Substitutions in an antibody Fv against a Rhodobacterales thioesterase

The target is a thioesterase from Rhodobacterales, or possibly one domain of it: MRQVPTVKQDYLYFEELKTRWRDSDVYGHMNNAVFYEYADTIVNSWLINKGSLNVPSSKTVGLVVETRCTYFSELKFPDLVTAGLKLNKLGNSSVHYEIGLFSNFEEKTAARISFIHVFVDVKTRKPKKIPSKLLEPLKSLMKD

Its site is a surface of strands, with neighbouring loops and a helical stretch, that mixes nonpolar and charged side chains. Nothing here has been assayed; every structure and every effect on binding is a computed prediction.

The starting binder is an Fv: VH: EVKLQESGGGLVQPGGSLKLSCATSGFTVGTDYMYWVRQTPEKRLEWVAYIARNDGAPYYPDTVKGRFTISRDNAKNTLYLQMSRLKSEDTAMYYCARALVGRIIVYWGQGTTVTVSS VL: DIVLTQSPSSLSASLGDTITITCHASQNIEDDLSWYQQKPGNIPKLLIYKASQLYTGVPSRFSGSGSGTGFTLTISSLQPEDIATYYCQQSYGNSDTFGGGTKLEIK

Co-folded model of the target and the binder:
């Protein structure tokens, strides 16, 4: 399945990310590991600001089980980067985030990141229901 | 395409009130910083309000704090400026503006004129 | 509040000249400074952001420099369409301010 660029209107929560020259290769291209860091940053920021997350349950943790990045155009230092967040799917124990990265003032994504959390029991590592306090905030990241 | 269209300007007496609207299209009004910027008859530009993305807080300079209220209706894709206790120095062209990353204003509306005169 | 002092307030120059406009911030604003052009009868348009980054479609004869408290807009090879008022704007912290403007006339 070929993915295509998305637009800012497709996303429901936004944060600005700072690029650093040390995050680039010799040609100025962003390191792939940096995109994972960006995805983690916006998800954590949303959990703090909109998800009412102060102290998650110590018995249930969210594990990243898949991260996939599709590139459409370059991100370079010193681009100003905006990250948009939405959910593609909300399961019983899984949350399928999508992060769109936008370069400078572009309205189309330079990259789309699929980022999947699965909530598990800390001791057994088996899937558990998403903590109930997160459900309404998570639904606010879904489009009709 | 991104469009910003202000309305609601006019002539008002000192001490009066007025509500400006900015109809937007081509983007979702809640995704960016939205501004009201005014230009005085002397051509000075003055920020009078902005509201942060993600249902964030409004901000005002001291010159209008307590008198002006910025708000938005995401369902209608519309930005508002409620002005009260208007003074002659509030006479200006009022622009709706969209600021992108870094709170850098990139898109401006055409403006609506507010005249405060006795 | 952060005060931006722009100078000169007006200037007159000849076609082909290179001119500079300065903007001084009353405190360190890093590189959170933008430059706008407003031609007579028009709305403002972004020229430069983050002190030195050229906005899309802006001619390369425009350039910006500076950081901290001192900033400069340079226009080389002046053209007739450069007749405008130029404003600096800071977006540091939670408040914004604009400079007083520099009116450029071409004789």

HC and LC mark the binder's heavy and light chains, each numbered sequentially. At the start, target Phe105 is surrounded by HC Leu100, Val101, Ile104 and Val106 and by LC Leu46, Tyr49 and Tyr55. HC Asp32, Arg53 and Arg98 form salt bridges with target Lys8, Glu16 and Glu107, respectively. Each design is compared with the baseline, the best design up to that point.

1. Swapped into the starting Fv, HC T28W + L100M boosts predicted binding. In CDR-H1, Thr28 only grazes target Gln9, whereas the broad tryptophan ring rests against it. In CDR-H3, Met100 keeps leucine's contact with target Phe105, and elsewhere HC Thr31 gains contact with target Lys8. The added packing may explain the gain, though neither substitution is tested alone. Both enter the baseline.

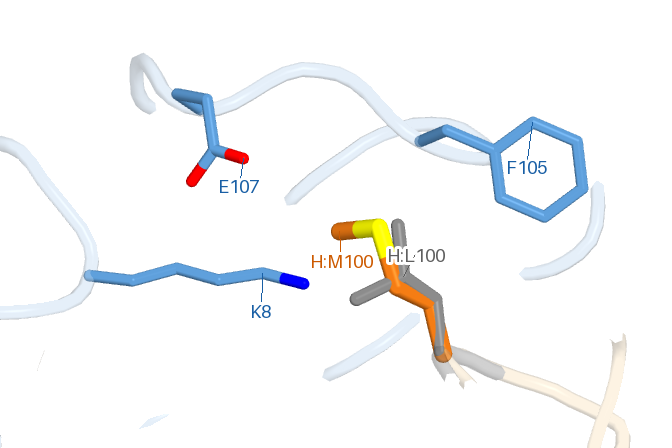
HC L100M with target Lys8, Phe105 and Glu107; close-ups show the old side chain in gray, the new one in orange and target residues in blue. Dashes in these pictures mark polar contacts in a single prediction; a bond that most other predictions lack is treated as absent in the text.

2. The HC W28Y + V106F variant is expected to bind far more weakly than the baseline. Beforehand, HC Trp28 lies against target Gln9 and CDR-H3 Val106 against target Phe105. The variant cannot be placed reliably on the target, so its contacts are unknown. Phenylalanine may crowd the enclosure around target Phe105, but the smaller ring at HC 28 could also contribute. Neither is kept.

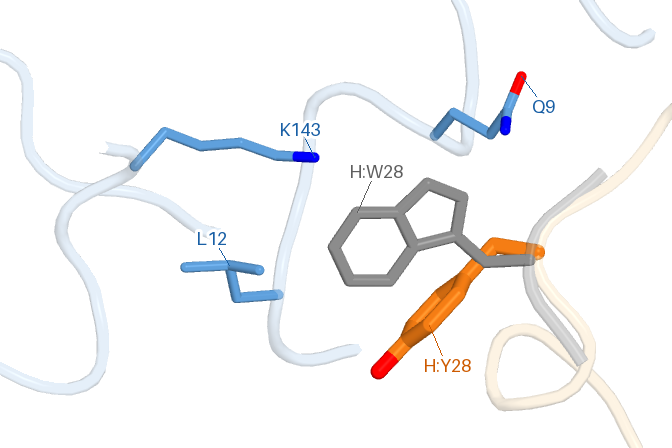
HC W28Y with target Gln9, Leu12 and Lys143.

3. After HC V101D + V106W, predicted affinity is much lower. In the baseline, CDR-H3 Val101 nestles among target Glu16, Leu80, Asn104 and Phe105, and HC Val106 meets the same phenylalanine. No dependable binding mode emerges for the variant. Aspartate would bring a charge into a partly nonpolar spot beside an acidic residue, and tryptophan needs much more room than valine, so either could be responsible. The baseline stands.

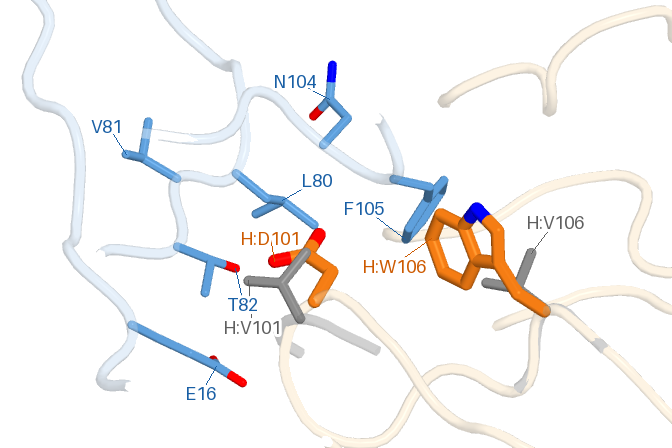
HC V101D + V106W laid onto the earlier design's pose, with target Glu16, Leu80, Asn104 and Phe105.

4. If HC Y33F + LC Y55D is made, binding is predicted to be poorer. Position 33 in CDR-H1 only brushes target Glu16 with either ring. In CDR-L2, Tyr55 packs against target Phe105, which the short, charged aspartate hardly reaches. Losing that aromatic contact is the more plausible cause, although the pair does not isolate it. Both are dropped.

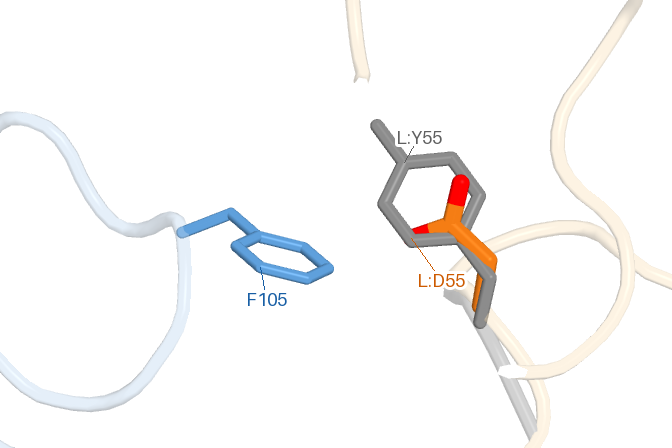
LC Y55D with target Phe105.

5. HC R53S + V101A is expected to make a poorer binder than the baseline. In CDR-H2, Arg53 lies against target Phe14 and Glu16 and forms a salt bridge with the latter; serine retains only a glancing contact with Phe14. HC Ala101 still meets target Leu80 but gives up valine's packing with Glu16, Asn104 and Phe105. Both truncations probably cost something, and neither is adopted.

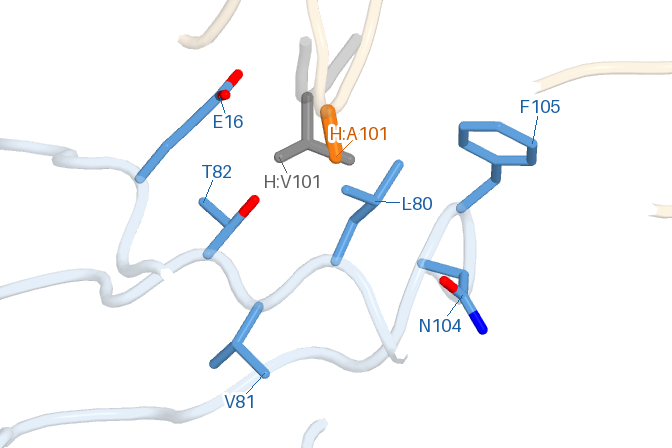
HC V101A with target Glu16, Leu80, Asn104 and Phe105.

6. Introduced into the baseline, HC T31S + N54L improves modelled binding. In CDR-H1, Ser31 keeps threonine's contact with target Lys8 but loses Phe14. In CDR-H2, Asn54 touches target Tyr13 and Phe14 and hydrogen-bonds to the Phe14 backbone, while leucine packs against target Leu12 and Phe14. HC Arg53 keeps its salt bridge to target Glu16, though it stops packing there and sits near the positive target Lys8. Nonpolar contact may repay the lost hydrogen bond, but the credit belongs to the pair. Both are carried forward.

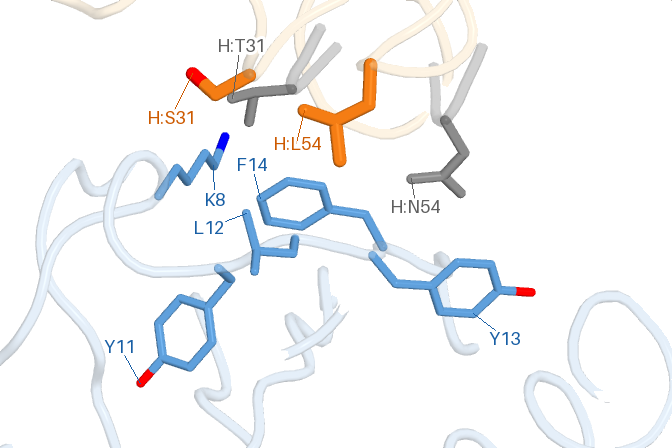
HC T31S + N54L with target Lys8, Leu12, Tyr13 and Phe14.

7. The HC L54N + G102Q variant is expected to bind about as well as the baseline. HC Asn54 trades target Leu12 for Tyr13, regains its hydrogen bond to the Phe14 backbone and bonds through its own backbone to target Lys50. In CDR-H3, Gln102 keeps glycine's backbone hydrogen bond to target Glu16 and adds contact with Leu80. HC Trp28 shifts from target Gln9 to Leu12 and Phe14, HC Ser31 shifts from target Lys8 to Phe14, and HC Arg53 is no longer near that lysine. Gains and losses may cancel, and the baseline is unchanged.

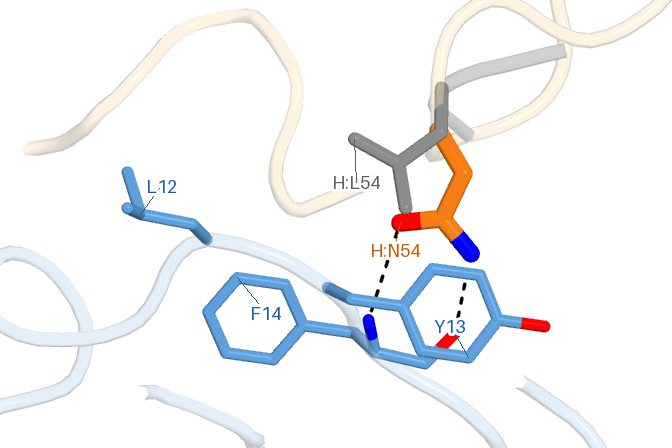
HC L54N, with the old binder laid onto the new pose, beside target Leu12, Tyr13 and Phe14.

8. After HC W28S + R53H, computed affinity is far lower. HC Ser28 scarcely reaches target Gln9, where tryptophan rests. HC His53 still meets target Phe14 but, being shorter than arginine and mostly neutral, makes no salt bridge with Glu16. HC Leu54 also loses target Leu12. A new hydrogen bond from HC Tyr107 to target Glu107 apparently cannot compensate, and the design is set aside.

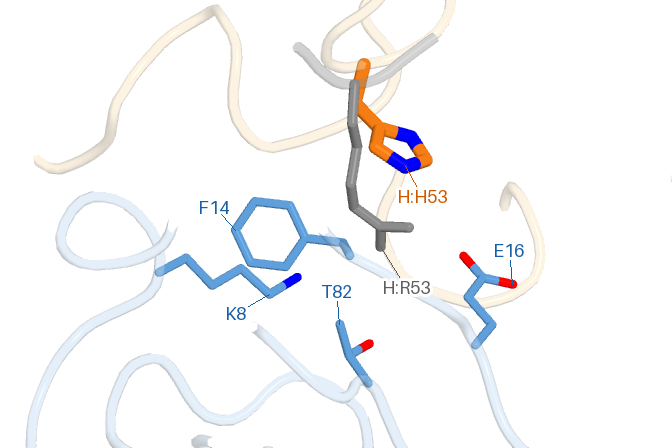
HC R53H with target Lys8, Phe14, Glu16 and Thr82.

9. With HC L54N + LC Q53R, binding is predicted to be comparable to the baseline. HC Asn54 again exchanges target Leu12 for Tyr13 and regains its hydrogen bonds, with the same neighbouring shifts as in design 7. In CDR-L2, Gln53 only skims target Pro78, whereas the longer arginine lies against it and hydrogen-bonds to its backbone. A gain there could be masked by a cost of the reversion. Neither substitution is retained from this design.

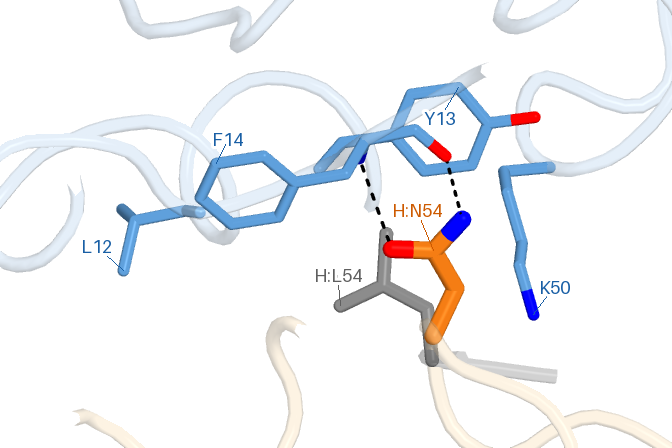
HC L54N, with the old binder laid onto the new pose, beside target Leu12, Tyr13, Phe14 and Lys50.

10. HC R53H + LC D32Y is expected to give a far poorer binder than the baseline. Histidine again keeps target Phe14 and forfeits the salt bridge to Glu16. In CDR-L1, Asp32 has no stable target contact, and tyrosine merely brushes target Lys18. HC Arg98 no longer sits near the like-charged target Lys8, but any relief appears insufficient. Together with designs 5 and 8, this suggests that the HC Arg53 salt bridge matters. The baseline stays.

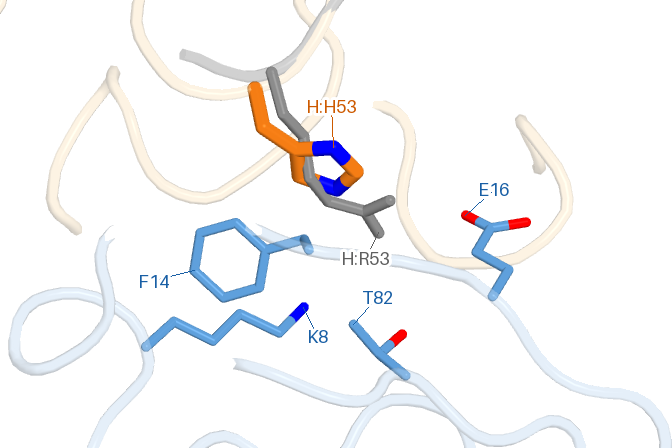
HC R53H beside target Lys8, Phe14, Glu16 and Thr82.

11. Swapped into the baseline, HC G102M + LC Q53R strengthens predicted binding. HC Met102 preserves the backbone hydrogen bond to target Glu16 and lays a flexible, nonpolar side chain against target Lys18 and Leu80, where glycine has none to offer. LC Arg53 again turns a faint contact with target Pro78 into packing and a hydrogen bond to its backbone. Both plausibly help by extending the interface, here with HC Leu54 in place, and both join the baseline.

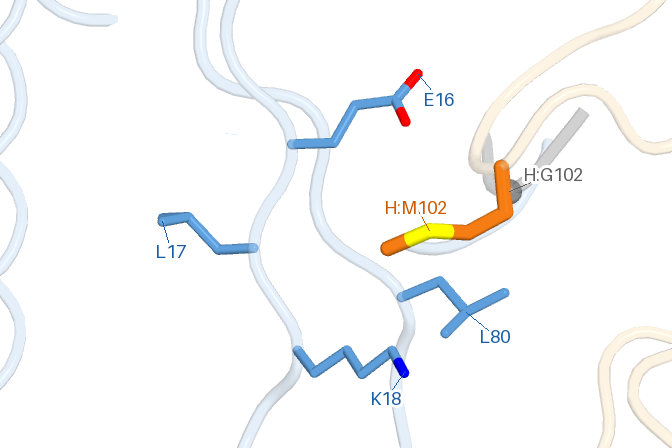
HC G102M with target Glu16, Leu17, Lys18 and Leu80.

12. The HC M100Y + I104W variant is predicted to show much weaker binding than the baseline. Met100 and Ile104 of CDR-H3 both press against target Phe105, and the variant has no trustworthy placement from which to read new contacts. As in designs 2 and 3, larger rings may overfill the space around that phenylalanine. Both are discarded.

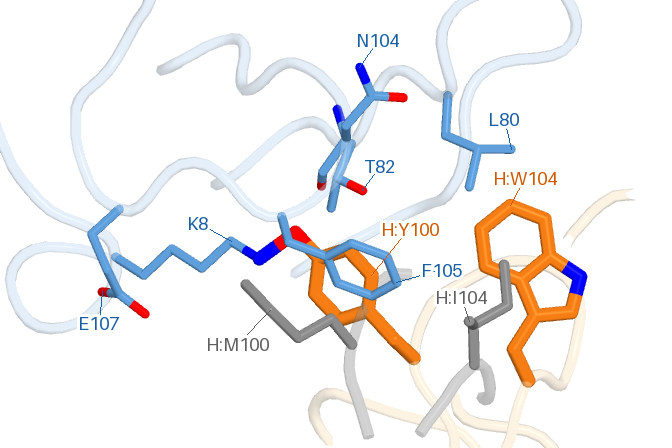
HC M100Y + I104W with target Lys8, Leu80, Asn104, Phe105 and Glu107.

13. After HC L54M + I104M, modelled affinity falls sharply. In the baseline, HC Leu54 meets target Leu12 and Phe14, and HC Ile104 meets target Phe105. The variant's position is uncertain, so contacts cannot explain so large a loss from mild substitutions. Branched shape may matter at one or both positions. The baseline holds.

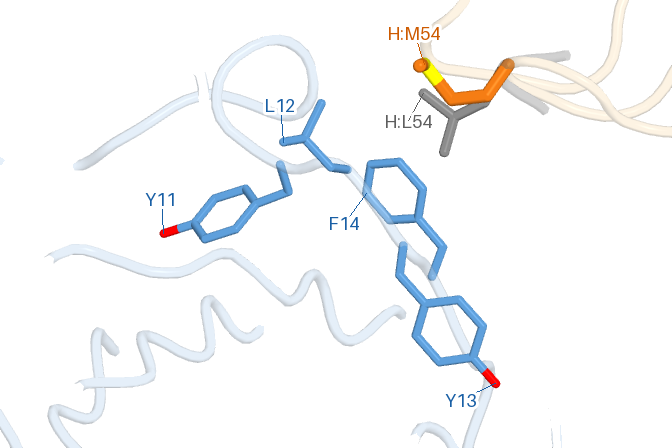
HC L54M laid onto the earlier design's pose, with target Tyr11, Leu12, Tyr13 and Phe14.

14. If HC G30N + M102Q is made, binding is expected to be poorer. Position 30 in CDR-H1 makes no lasting target contact either way. HC Gln102 keeps the backbone bond to target Glu16 and the contact with Leu80 but loses Lys18. HC Trp28 gains a hydrogen bond to target Gln9, and LC Lys50 is no longer near target Lys18. The lost methionine packing may outweigh these changes, or replacing glycine may strain the loop. Neither is kept.

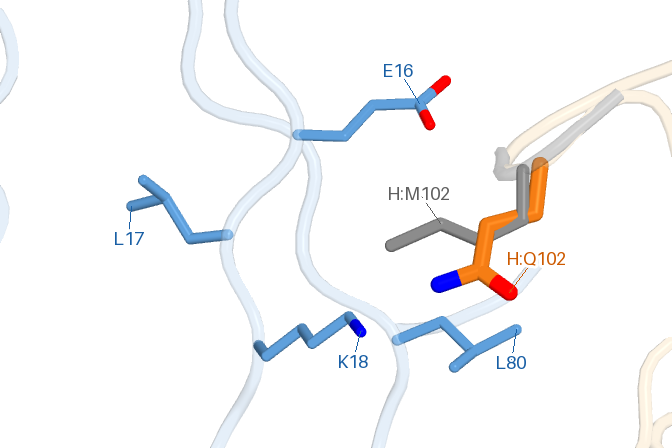
HC M102Q with target Glu16, Leu17, Lys18 and Leu80.

The best overall is design 11, which is predicted to bind far better than the start, with a confidently modelled interface. It carries HC T28W + T31S + N54L + L100M + G102M and LC Q53R: VH: EVKLQESGGGLVQPGGSLKLSCATSGFWVGSDYMYWVRQTPEKRLEWVAYIARLDGAPYYPDTVKGRFTISRDNAKNTLYLQMSRLKSEDTAMYYCARAMVMRIIVYWGQGTTVTVSS VL: DIVLTQSPSSLSASLGDTITITCHASQNIEDDLSWYQQKPGNIPKLLIYKASRLYTGVPSRFSGSGSGTGFTLTISSLQPEDIATYYCQQSYGNSDTFGGGTKLEIK

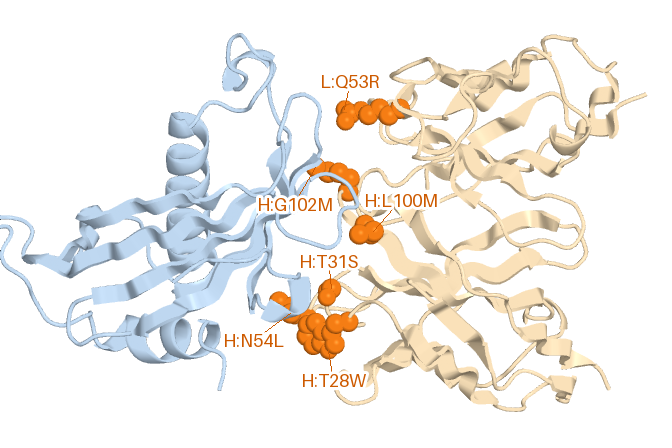
The whole final complex, with the target pale blue, the binder pale orange and side chains that differ from the start as orange spheres.

Because substitutions come in pairs, preferences at single positions are inferences. The predictions favor enclosing target Phe105 with the moderately sized nonpolar HC Met100, Val101, Ile104 and Val106, backed by LC Tyr49 and Tyr55. They favor a long, positive side chain at HC 53 for target Glu16, alongside the unvaried salt bridges of HC Asp32 and Arg98. Around this core, they favor HC Trp28 on target Gln9, a small HC Ser31 by target Lys8, HC Leu54 on target Leu12 and Phe14, HC Met102 on target Lys18 and Leu80, and LC Arg53 at target Pro78. They argue against aromatic bulk at HC 100, 104 or 106, methionine at HC 54 and 104 together, aspartate at HC 101 or LC 55, and shorter side chains at HC 28, 53 or 101.